# Nanobody design against a DUF1579 domain-containing protein

The target, a DUF1579 domain-containing protein from Actinomycetota: MIRVRRPAALKRLEAFIGEWTLEATFSGAEPGRAVFEWMIDGQYLLERSTLPGAPTSVAIVSVDPSGKSYTEHYFDSRGVARVYRMTFANGDWTLLRDSPDFTPLDFWQRYRGRFSRDGKVINGAWETSADGSRWEHDFNLTYTKLDRP

The starting nanobody binder, numbered sequentially along its chain: DVQLVESGGGLVHPGGSLRLSCAASGRTDIVNTYGWFRQAPGKDREFVAAIRWSSGRTYYADSVQGRFTISRDNDKNSVYLQMNSLKPEDTAVYYCAAGLYFFDYGLDAGYNYWGRGTQVTVSS

Predicted structure:
Amino acid sequence: MIRVRRPAALKRLEAFIGEWTLEATFSGAEPGRAVFEWMIDGQYLLERSTLPGAPTSVAIVSVDPSGKSYTEHYFDSRGVARVYRMTFANGDWTLLRDSPDFTPLDFWQRYRGRFSRDGKVINGAWETSADGSRWEHDFNLTYTKLDRP
Amino acid sequence: DVQLVESGGGLVHPGGSLRLSCAASGRTDIVNTYGWFRQAPGKDREFVAAIRWSSGRTYYADSVQGRFTISRDNDKNSVYLQMNSLKPEDTAVYYCAAGLYFFDYGLDAGYNYWGRGTQVTVSS
Repeated sequence: MIRVRRPAALKRLEAFIGEWTLEATFSGAEPGRAVFEWMIDGQYLLERSTLPGAPTSVAIVSVDPSGKSYTEHYFDSRGVARVYRMTFANGDWTLLRDSPDFTPLDFWQRYRGRFSRDGKVINGAWETSADGSRWEHDFNLTYTKLDRP
Repeated sequence: DVQLVESGGGLVHPGGSLRLSCAASGRTDIVNTYGWFRQAPGKDREFVAAIRWSSGRTYYADSVQGRFTISRDNDKNSVYLQMNSLKPEDTAVYYCAAGLYFFDYGLDAGYNYWGRGTQVTVSS
């Protein structure tokens, strides 16, 4: 019998598991929602998200072959699909679009988020770049963990 | 929460010029990007130009590059489209749009607020 083992990199993603409210720079009175859960026998992390003013989205995170980084596949209600290089270490979560995907690489995108000490808040922002080196703020995006499943 | 009002459309001969204006009001502090789109009769609405509000960086459809210029006036919360060397195929209703984030500036589904449009007609 072959046992399925979760690599250490997947286990670190436990920090995401659960339900979160979302607030963006453009948020109104109604917050968004994100749910992170395991899929396919714990081999991938699934995020389902809604946020007023933004498309409904799904993202799937896998561990890269090195075991040291991740890949996120993103899909939304506009029919947009993106691929991000993901890192998560020491409470710092980054997503980087630096390759063509749904569209040619005419702009780069990056999320940089930081987990609070208690793991209940992720403070971050999306940024864009025309050349991969100078970055412009796009919007803030903060996750706040709900106490219930 | 954001209202957009276009003006400046009209009838012009080929080779002529027009300047469109878009006045924004309401919660303009949350707007990241303004765009111009156009729709000719029987055609899909298409991207024309966009401006990132914070930096002033501009983007253009290939069909208008070098002929049209998008610009802004921060004090008046206004966006402009200077259209030079106009051609009959530029005939359309032109719409101002405002987006809360930059993603996919060329995609109309990426914009949250829209004006009612202003007609531009290029004919001899």

All structures and effects here are computed predictions, and none comes from experiment.

## L100→Y, F103→I and Y105→F

How do L100→Y, F103→I and Y105→F affect the binder's recognition of the target? Predicted recognition suffers greatly.

In CDR3 of the starting design, L100 rests against target F26 and G53, F103 against target Q109, W126 and F139, and Y105 against target F107. The candidate has no reliable pose, so no single replacement can be blamed. The starting design remains the incumbent, the best so far.

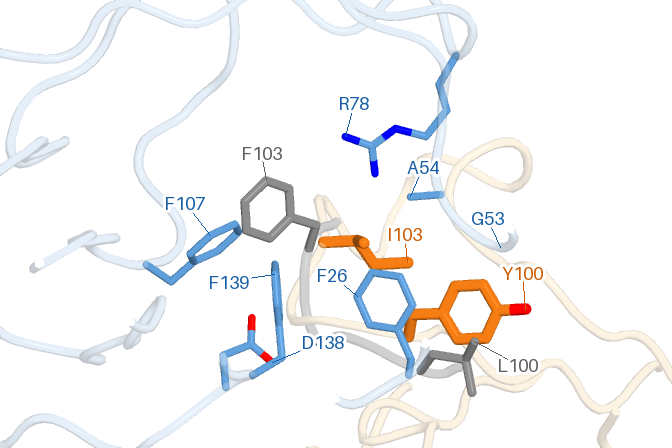
F103→I and L100→Y near target F26, G53 and F139, with old side chains gray, new ones orange and target residues blue. Throughout, dashed lines are the polar contacts of just the one model drawn; the description keeps to bonds found in a majority of the models.

## N32→T, Y101→S and L107→V

Do N32→T, Y101→S and L107→V make the association less stable? Yes, it is predicted to be less stable.

In CDR1, N32 hydrogen-bonds to the side chain and backbone of target D138, which the shorter threonine only grazes. In CDR3, S101 keeps the tyrosine's contact with target F139 but misses F26, and V107 loses a faint touch on target V80. Losing the D138 bonds is one plausible cost. The incumbent stays.

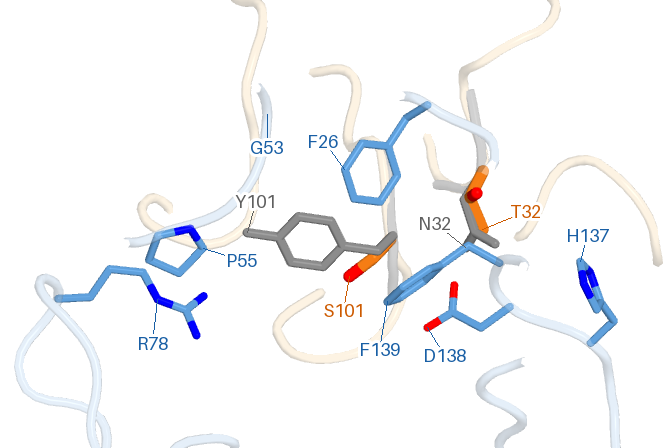
Y101→S and N32→T with target F26, D138 and F139.

## R52→M, G110→P and N112→G

Do R52→M, G110→P and N112→G make the binder stickier? No, it is modelled as far less sticky.

R52 in CDR2 hydrogen-bonds to target T128 and the H137 backbone, and N112 in CDR3 to the target's G53 backbone. Neither methionine nor glycine has a side chain suited to such bonds. Proline may also constrain the loop where G110 brushes target R78. No convincing complex emerges, and the incumbent holds.

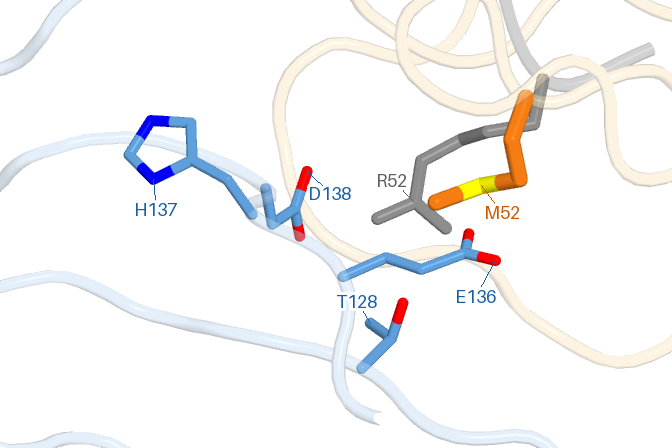
R52→M beside target T128, E136 and H137.

## N32→D, R57→S and Y101→N

Weaker or stronger: the binder with N32→D, R57→S and Y101→N? Much weaker, by prediction.

D32 puts a negative charge where asparagine bonds to target D138. S57 removes the CDR2 charge that pairs with target E136, and N101 removes a ring lying against target F26 and F139. The charge changes seem ill suited to this acidic edge, though without a dependable pose that is only inference. The incumbent stands.

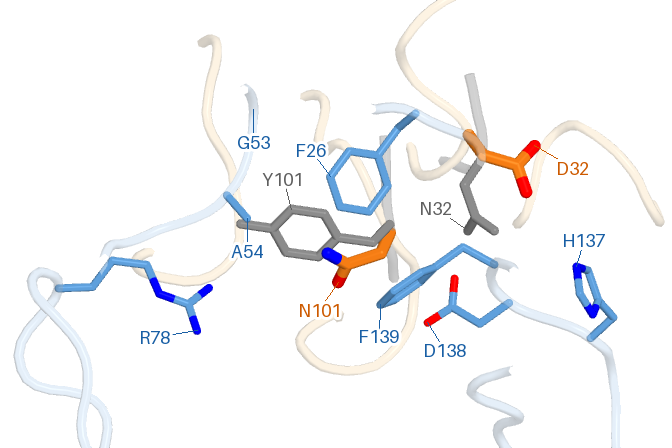
Y101→N and N32→D near target F26, D138 and F139.

## R52→Q, S54→R and L100→Y

What do R52→Q, S54→R and L100→Y do to recognition? Predicted recognition improves.

Q52 keeps the hydrogen bond to target T128 but leaves E136 and H137. In CDR2, position 54 trades serine's bond to target E136 for arginine's bond to the D138 backbone. Y100 covers target F26 and G53, as leucine does. Binder Y59 gains contact with target F107, although binder N32 and S55 each give up a hydrogen bond.

Moving the positive charge along the acidic strand may help, as may the new ring, but their shares cannot be separated. All three replacements enter the new incumbent.

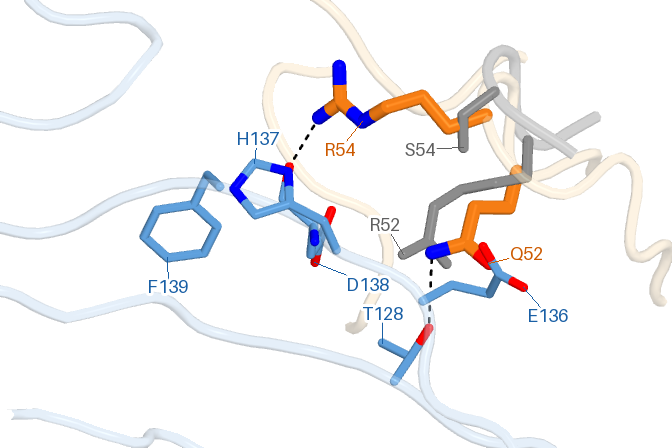
R52→Q and S54→R along target T128, E136, H137 and D138.

## S55→F, Y100→S and F102→M

Do S55→F, Y100→S and F102→M destabilise the association? Yes, computed stability falls sharply.

F55 puts a bulky ring where CDR2's serine meets target E136. S100 offers little to cover target F26 and G53. M102 replaces a CDR3 ring that leans on target F107 while its backbone bonds to D138. Crowding and lost aromatic contact could both matter, but the placement is too uncertain to tell. The incumbent is kept.

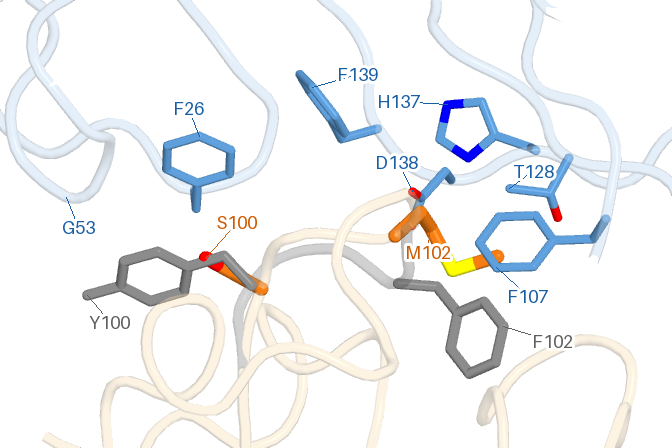
F102→M and Y100→S, laid onto the earlier design's pose, near target F26, G53 and F107.

## R57→K, Y100→V and Y101→V

Is the binder stickier with R57→K, Y100→V and Y101→V? No, it is predicted to be less sticky.

K57 touches target A130 instead of hydrogen-bonding to T128 as the incumbent's arginine does. V100 reaches target F26 but no longer G53, while V101 retains F26 and F139. Binder R54 and Y59 also lose their holds on target D138 and F107. These losses apparently outweigh new bonds to D138 from binder N32 and F103, so the incumbent remains.

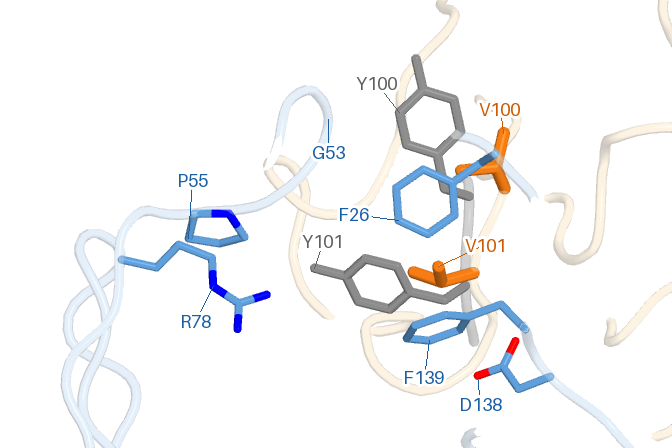
Y101→V and Y100→V with target F26, G53 and F139.

## T33→A, A109→V and G110→S

Do T33→A, A109→V and G110→S leave the binder weaker or stronger? Stronger, in the prediction.

Position 33 in CDR1 makes no lasting target contact either way. In CDR3, V109 keeps alanine's contact with target R78, and S110 turns glycine's glancing touch into a hydrogen bond to that arginine. Binder D104 gains target V80, and R54 bonds to the target's H137 backbone. A better fit around R78 is a likely explanation, and the whole candidate becomes the incumbent.

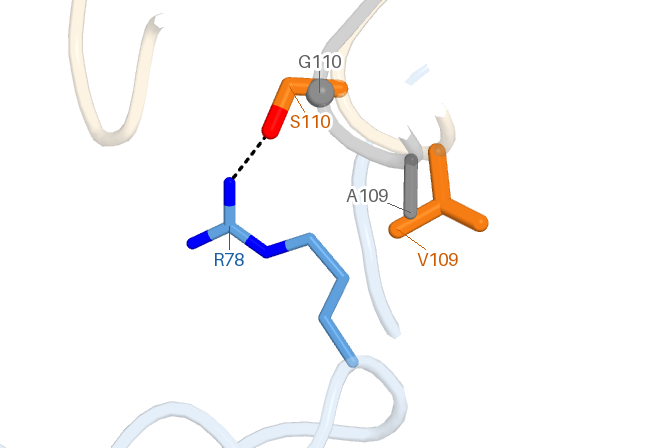
A109→V and G110→S beside target R78.

## Y101→K, F102→N and Y105→L

How is recognition affected by Y101→K, F102→N and Y105→L? It is predicted to suffer severely.

Three CDR3 rings disappear together. Y101 lies against target F26 and F139, F102 against target F107, and Y105 both touches F107 and hydrogen-bonds to target D106. Lysine and asparagine probably cover these aromatic surfaces poorly, and leucine has no hydroxyl to offer. The candidate finds no trustworthy pose, and the incumbent carries on.

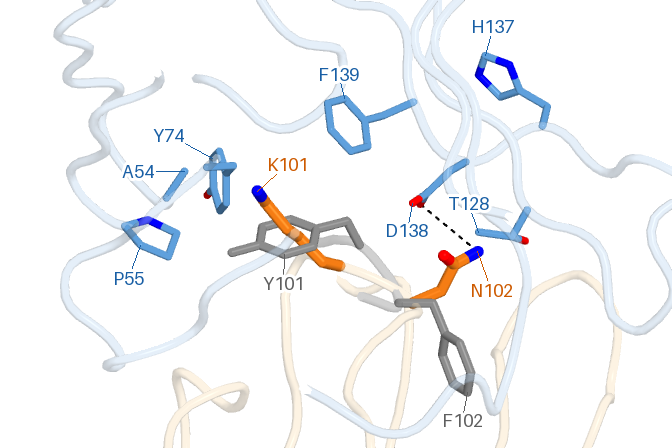
Y101→K and F102→N near target T128, D138 and F139.

## Y101→S

Does Y101→S alone make the association less stable? No, it is predicted to become more stable.

Serine gives up target F26 but keeps F139 and adds a hydrogen bond to D138. Binder F103 gains contact with D138 too. This position evidently needs no ring, and a small hydroxyl group seems to suit the nearby carboxylate.

The same replacement appears in the earlier losing candidate with N32→T and L107→V, where it makes no such bond. Those companions or the different background may account for the contrast. S101 joins the incumbent.

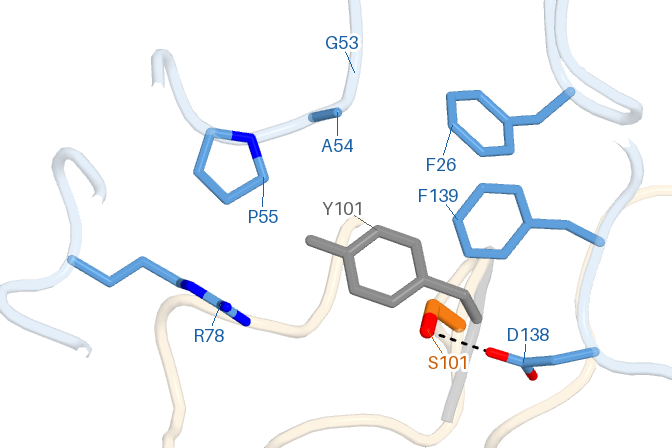
Y101→S with target F26, D138 and F139.

## Y100→F

Does Y100→F make the binder stickier? No, it is modelled as about equally sticky.

Phenylalanine sits against target F26 and G53 just as tyrosine does. Only the hydroxyl is removed, which suggests that the ring provides the useful contact. The incumbent keeps Y100.

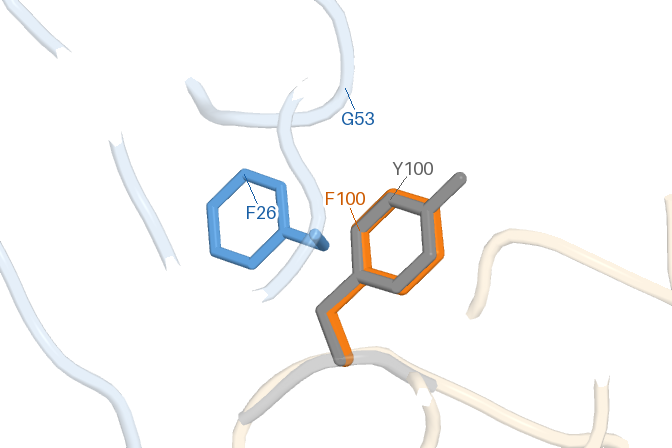
Y100→F against target F26 and G53.

## D29→S, F103→L and G106→D

Weaker or stronger: the binder with D29→S, F103→L and G106→D? The prediction is stronger.

The incumbent's F103 touches target R82, F107, Q109, W126, T128 and D138. Leucine keeps Q109 and W126 and adds a hydrogen bond from its backbone to Q109, perhaps because a smaller side chain lets the loop settle differently. In CDR1, S29 drops a slight touch on target T25, and binder position 106 has no steady contact before or after. The contacts do not settle which replacement helps, and all three pass into the new incumbent.

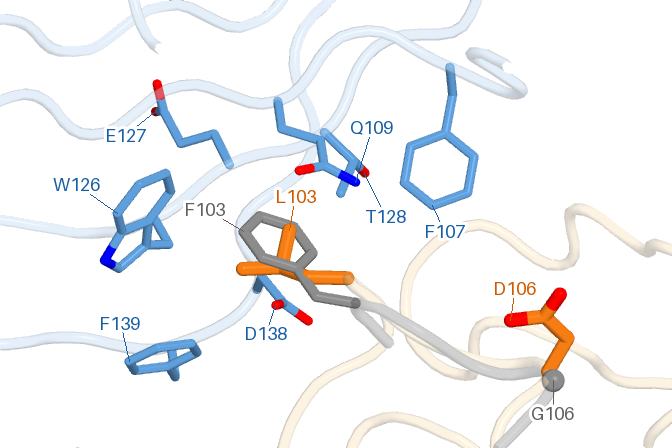
F103→L and G106→D with target F107, Q109 and W126.

## Q52→R, R54→L and L107→M

What is the effect of Q52→R, R54→L and L107→M on recognition? Predicted recognition suffers.

R52 keeps the bond to target T128, adds bonds to the E136 and H137 backbone, and forms a salt bridge with E136. M107 settles against target V80. However, L54 loses arginine's hold on target H137, and binder S55, Y59 and D104 each lose a contact. Arginine may be more useful at 54 than at 52, though this is not tested in isolation. The incumbent is unchanged.

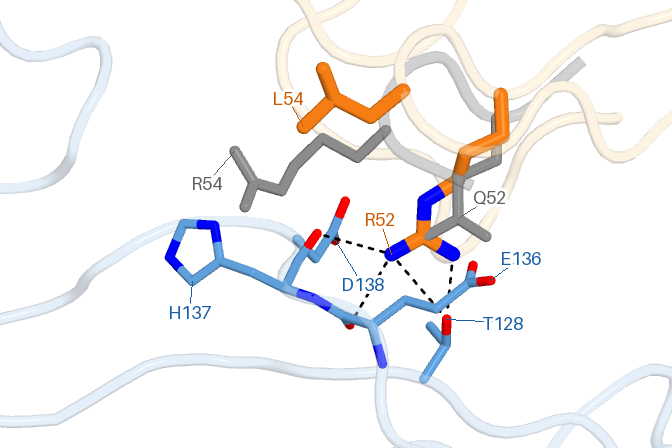
Q52→R and R54→L near target T128, E136 and H137.

## N32→D, Y100→I and D104→N

Is the association less stable with N32→D, Y100→I and D104→N? Yes, predicted stability drops steeply.

D104 in CDR3 forms salt bridges with target R78 and R82, which neutral asparagine cannot do. D32 again sets an acid where the binder meets target D138, and I100 removes the ring over target F26 and G53. Each is a plausible liability, but no credible pose is available to distinguish them. The incumbent stays.

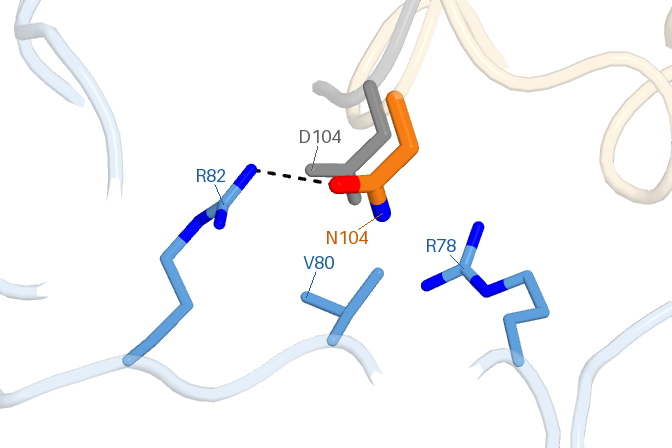
D104→N beside target R78, V80 and R82.

## Y100→L, F102→A and Y105→T

Do Y100→L, F102→A and Y105→T make the binder stickier? No, it is expected to be much less sticky.

L100 still meets target F26 and G53. A102 keeps its backbone bond to target D138 but loses F107, while T105 leaves target D106 and F107 and only skims target L105. Binder Y59 also slips off that pair, and Q52 loses target T128. Uncovering F107 seems the likeliest cost. The incumbent holds.

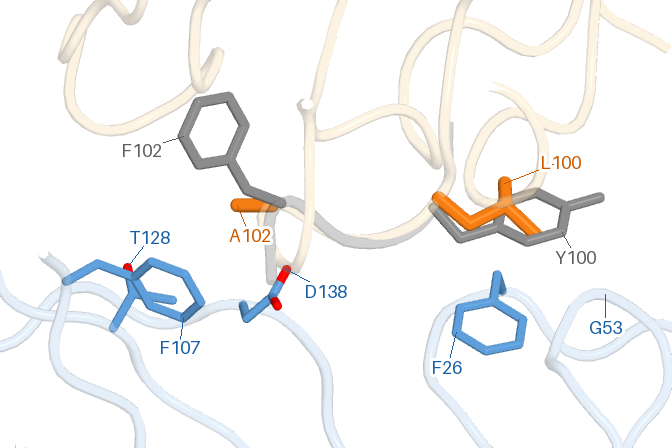
Y100→L and F102→A with target F26, G53, F107 and D138.

## N32→Q, Y105→K and S110→I

With N32→Q, Y105→K and S110→I, is the binder weaker or stronger? Far weaker, as computed.

Q32 lengthens the side chain that bonds to target D138, and I110 cannot reproduce serine's hydroxyl bond to target R78. Lysine at 105 might pair with target D106, but it has no ring to lay against F107. These remain inferences, since the candidate has no well-defined pose. The incumbent is retained.

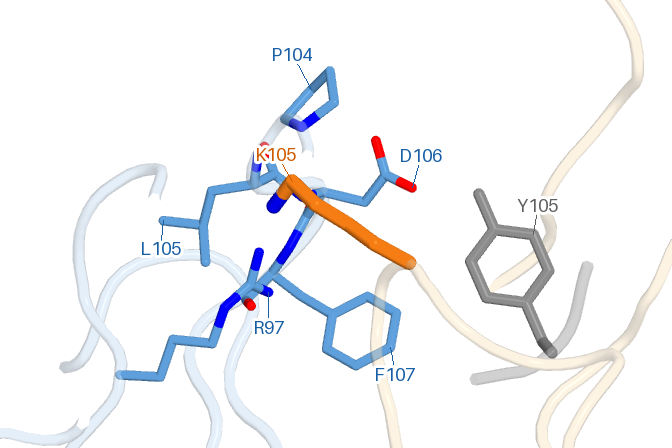
Y105→K, laid onto the earlier design's pose, near target L105, D106 and F107.

## S101→N, L103→Q and Y105→H

How does recognition change with S101→N, L103→Q and Y105→H? It is predicted to deteriorate greatly.

N101 loses serine's contacts with target D138 and F139. Q103 moves from target Q109 and W126 to F139, and H105 leaves target D106 and F107 for V80, which binder D104 no longer touches. The pattern suggests that CDR3 has shifted out of its favored seat. The incumbent stands.

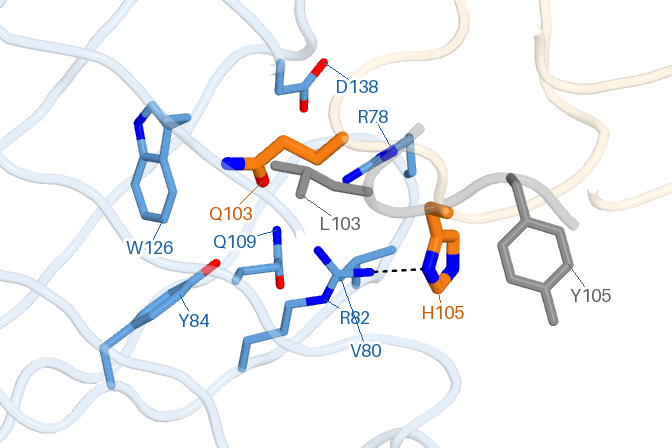
L103→Q and Y105→H with target V80, Q109 and W126.

## The final design

The best design overall carries D29→S, T33→A, R52→Q, S54→R, L100→Y, Y101→S, F103→L, G106→D, A109→V and G110→S. It is predicted to bind far better than the starting nanobody, with a confidently modelled interface.

Its sequence: DVQLVESGGGLVHPGGSLRLSCAASGRTSIVNAYGWFRQAPGKDREFVAAIQWRSGRTYYADSVQGRFTISRDNDKNSVYLQMNSLKPEDTAVYYCAAGYSFLDYDLDVSYNYWGRGTQVTVSS

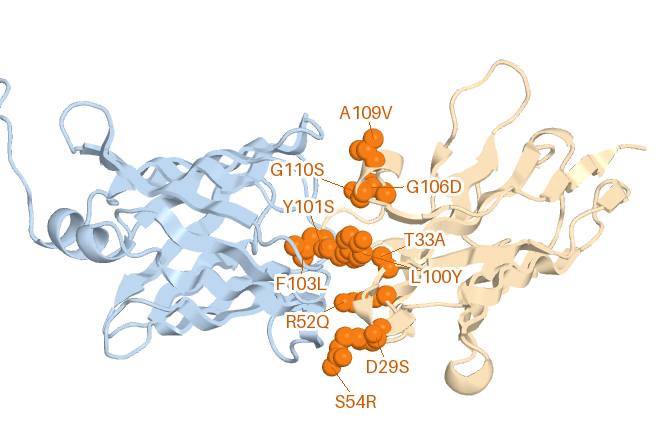
The whole final complex, with the target pale blue, the binder pale orange and side chains that differ from the start as orange spheres.

## What this target wants

The predictions favor a CDR3 that covers the target's aromatic residues. Binder F102 and Y105, helped by Y59, cover target F107. Leucine or phenylalanine at 103 meets target Q109 and W126, and tyrosine or phenylalanine serves equally at 100, over target F26 and G53.

Around these contacts, they favor matched polar groups. Binder D104 pairs with target R78 and R82, with V109 and S110 also engaging R78. Binder N32 and the small S101 hydrogen-bond to target D138, while binder Q52 bonds to target T128, R54 to the H137 backbone and N112 to the G53 backbone.

They disfavor replacing F102 or Y105, neutralising D104, putting an acid at 32, or making 103 polar. Each of those warnings rests on candidates with several replacements, so it is less certain than the isolated results for Y101→S and Y100→F.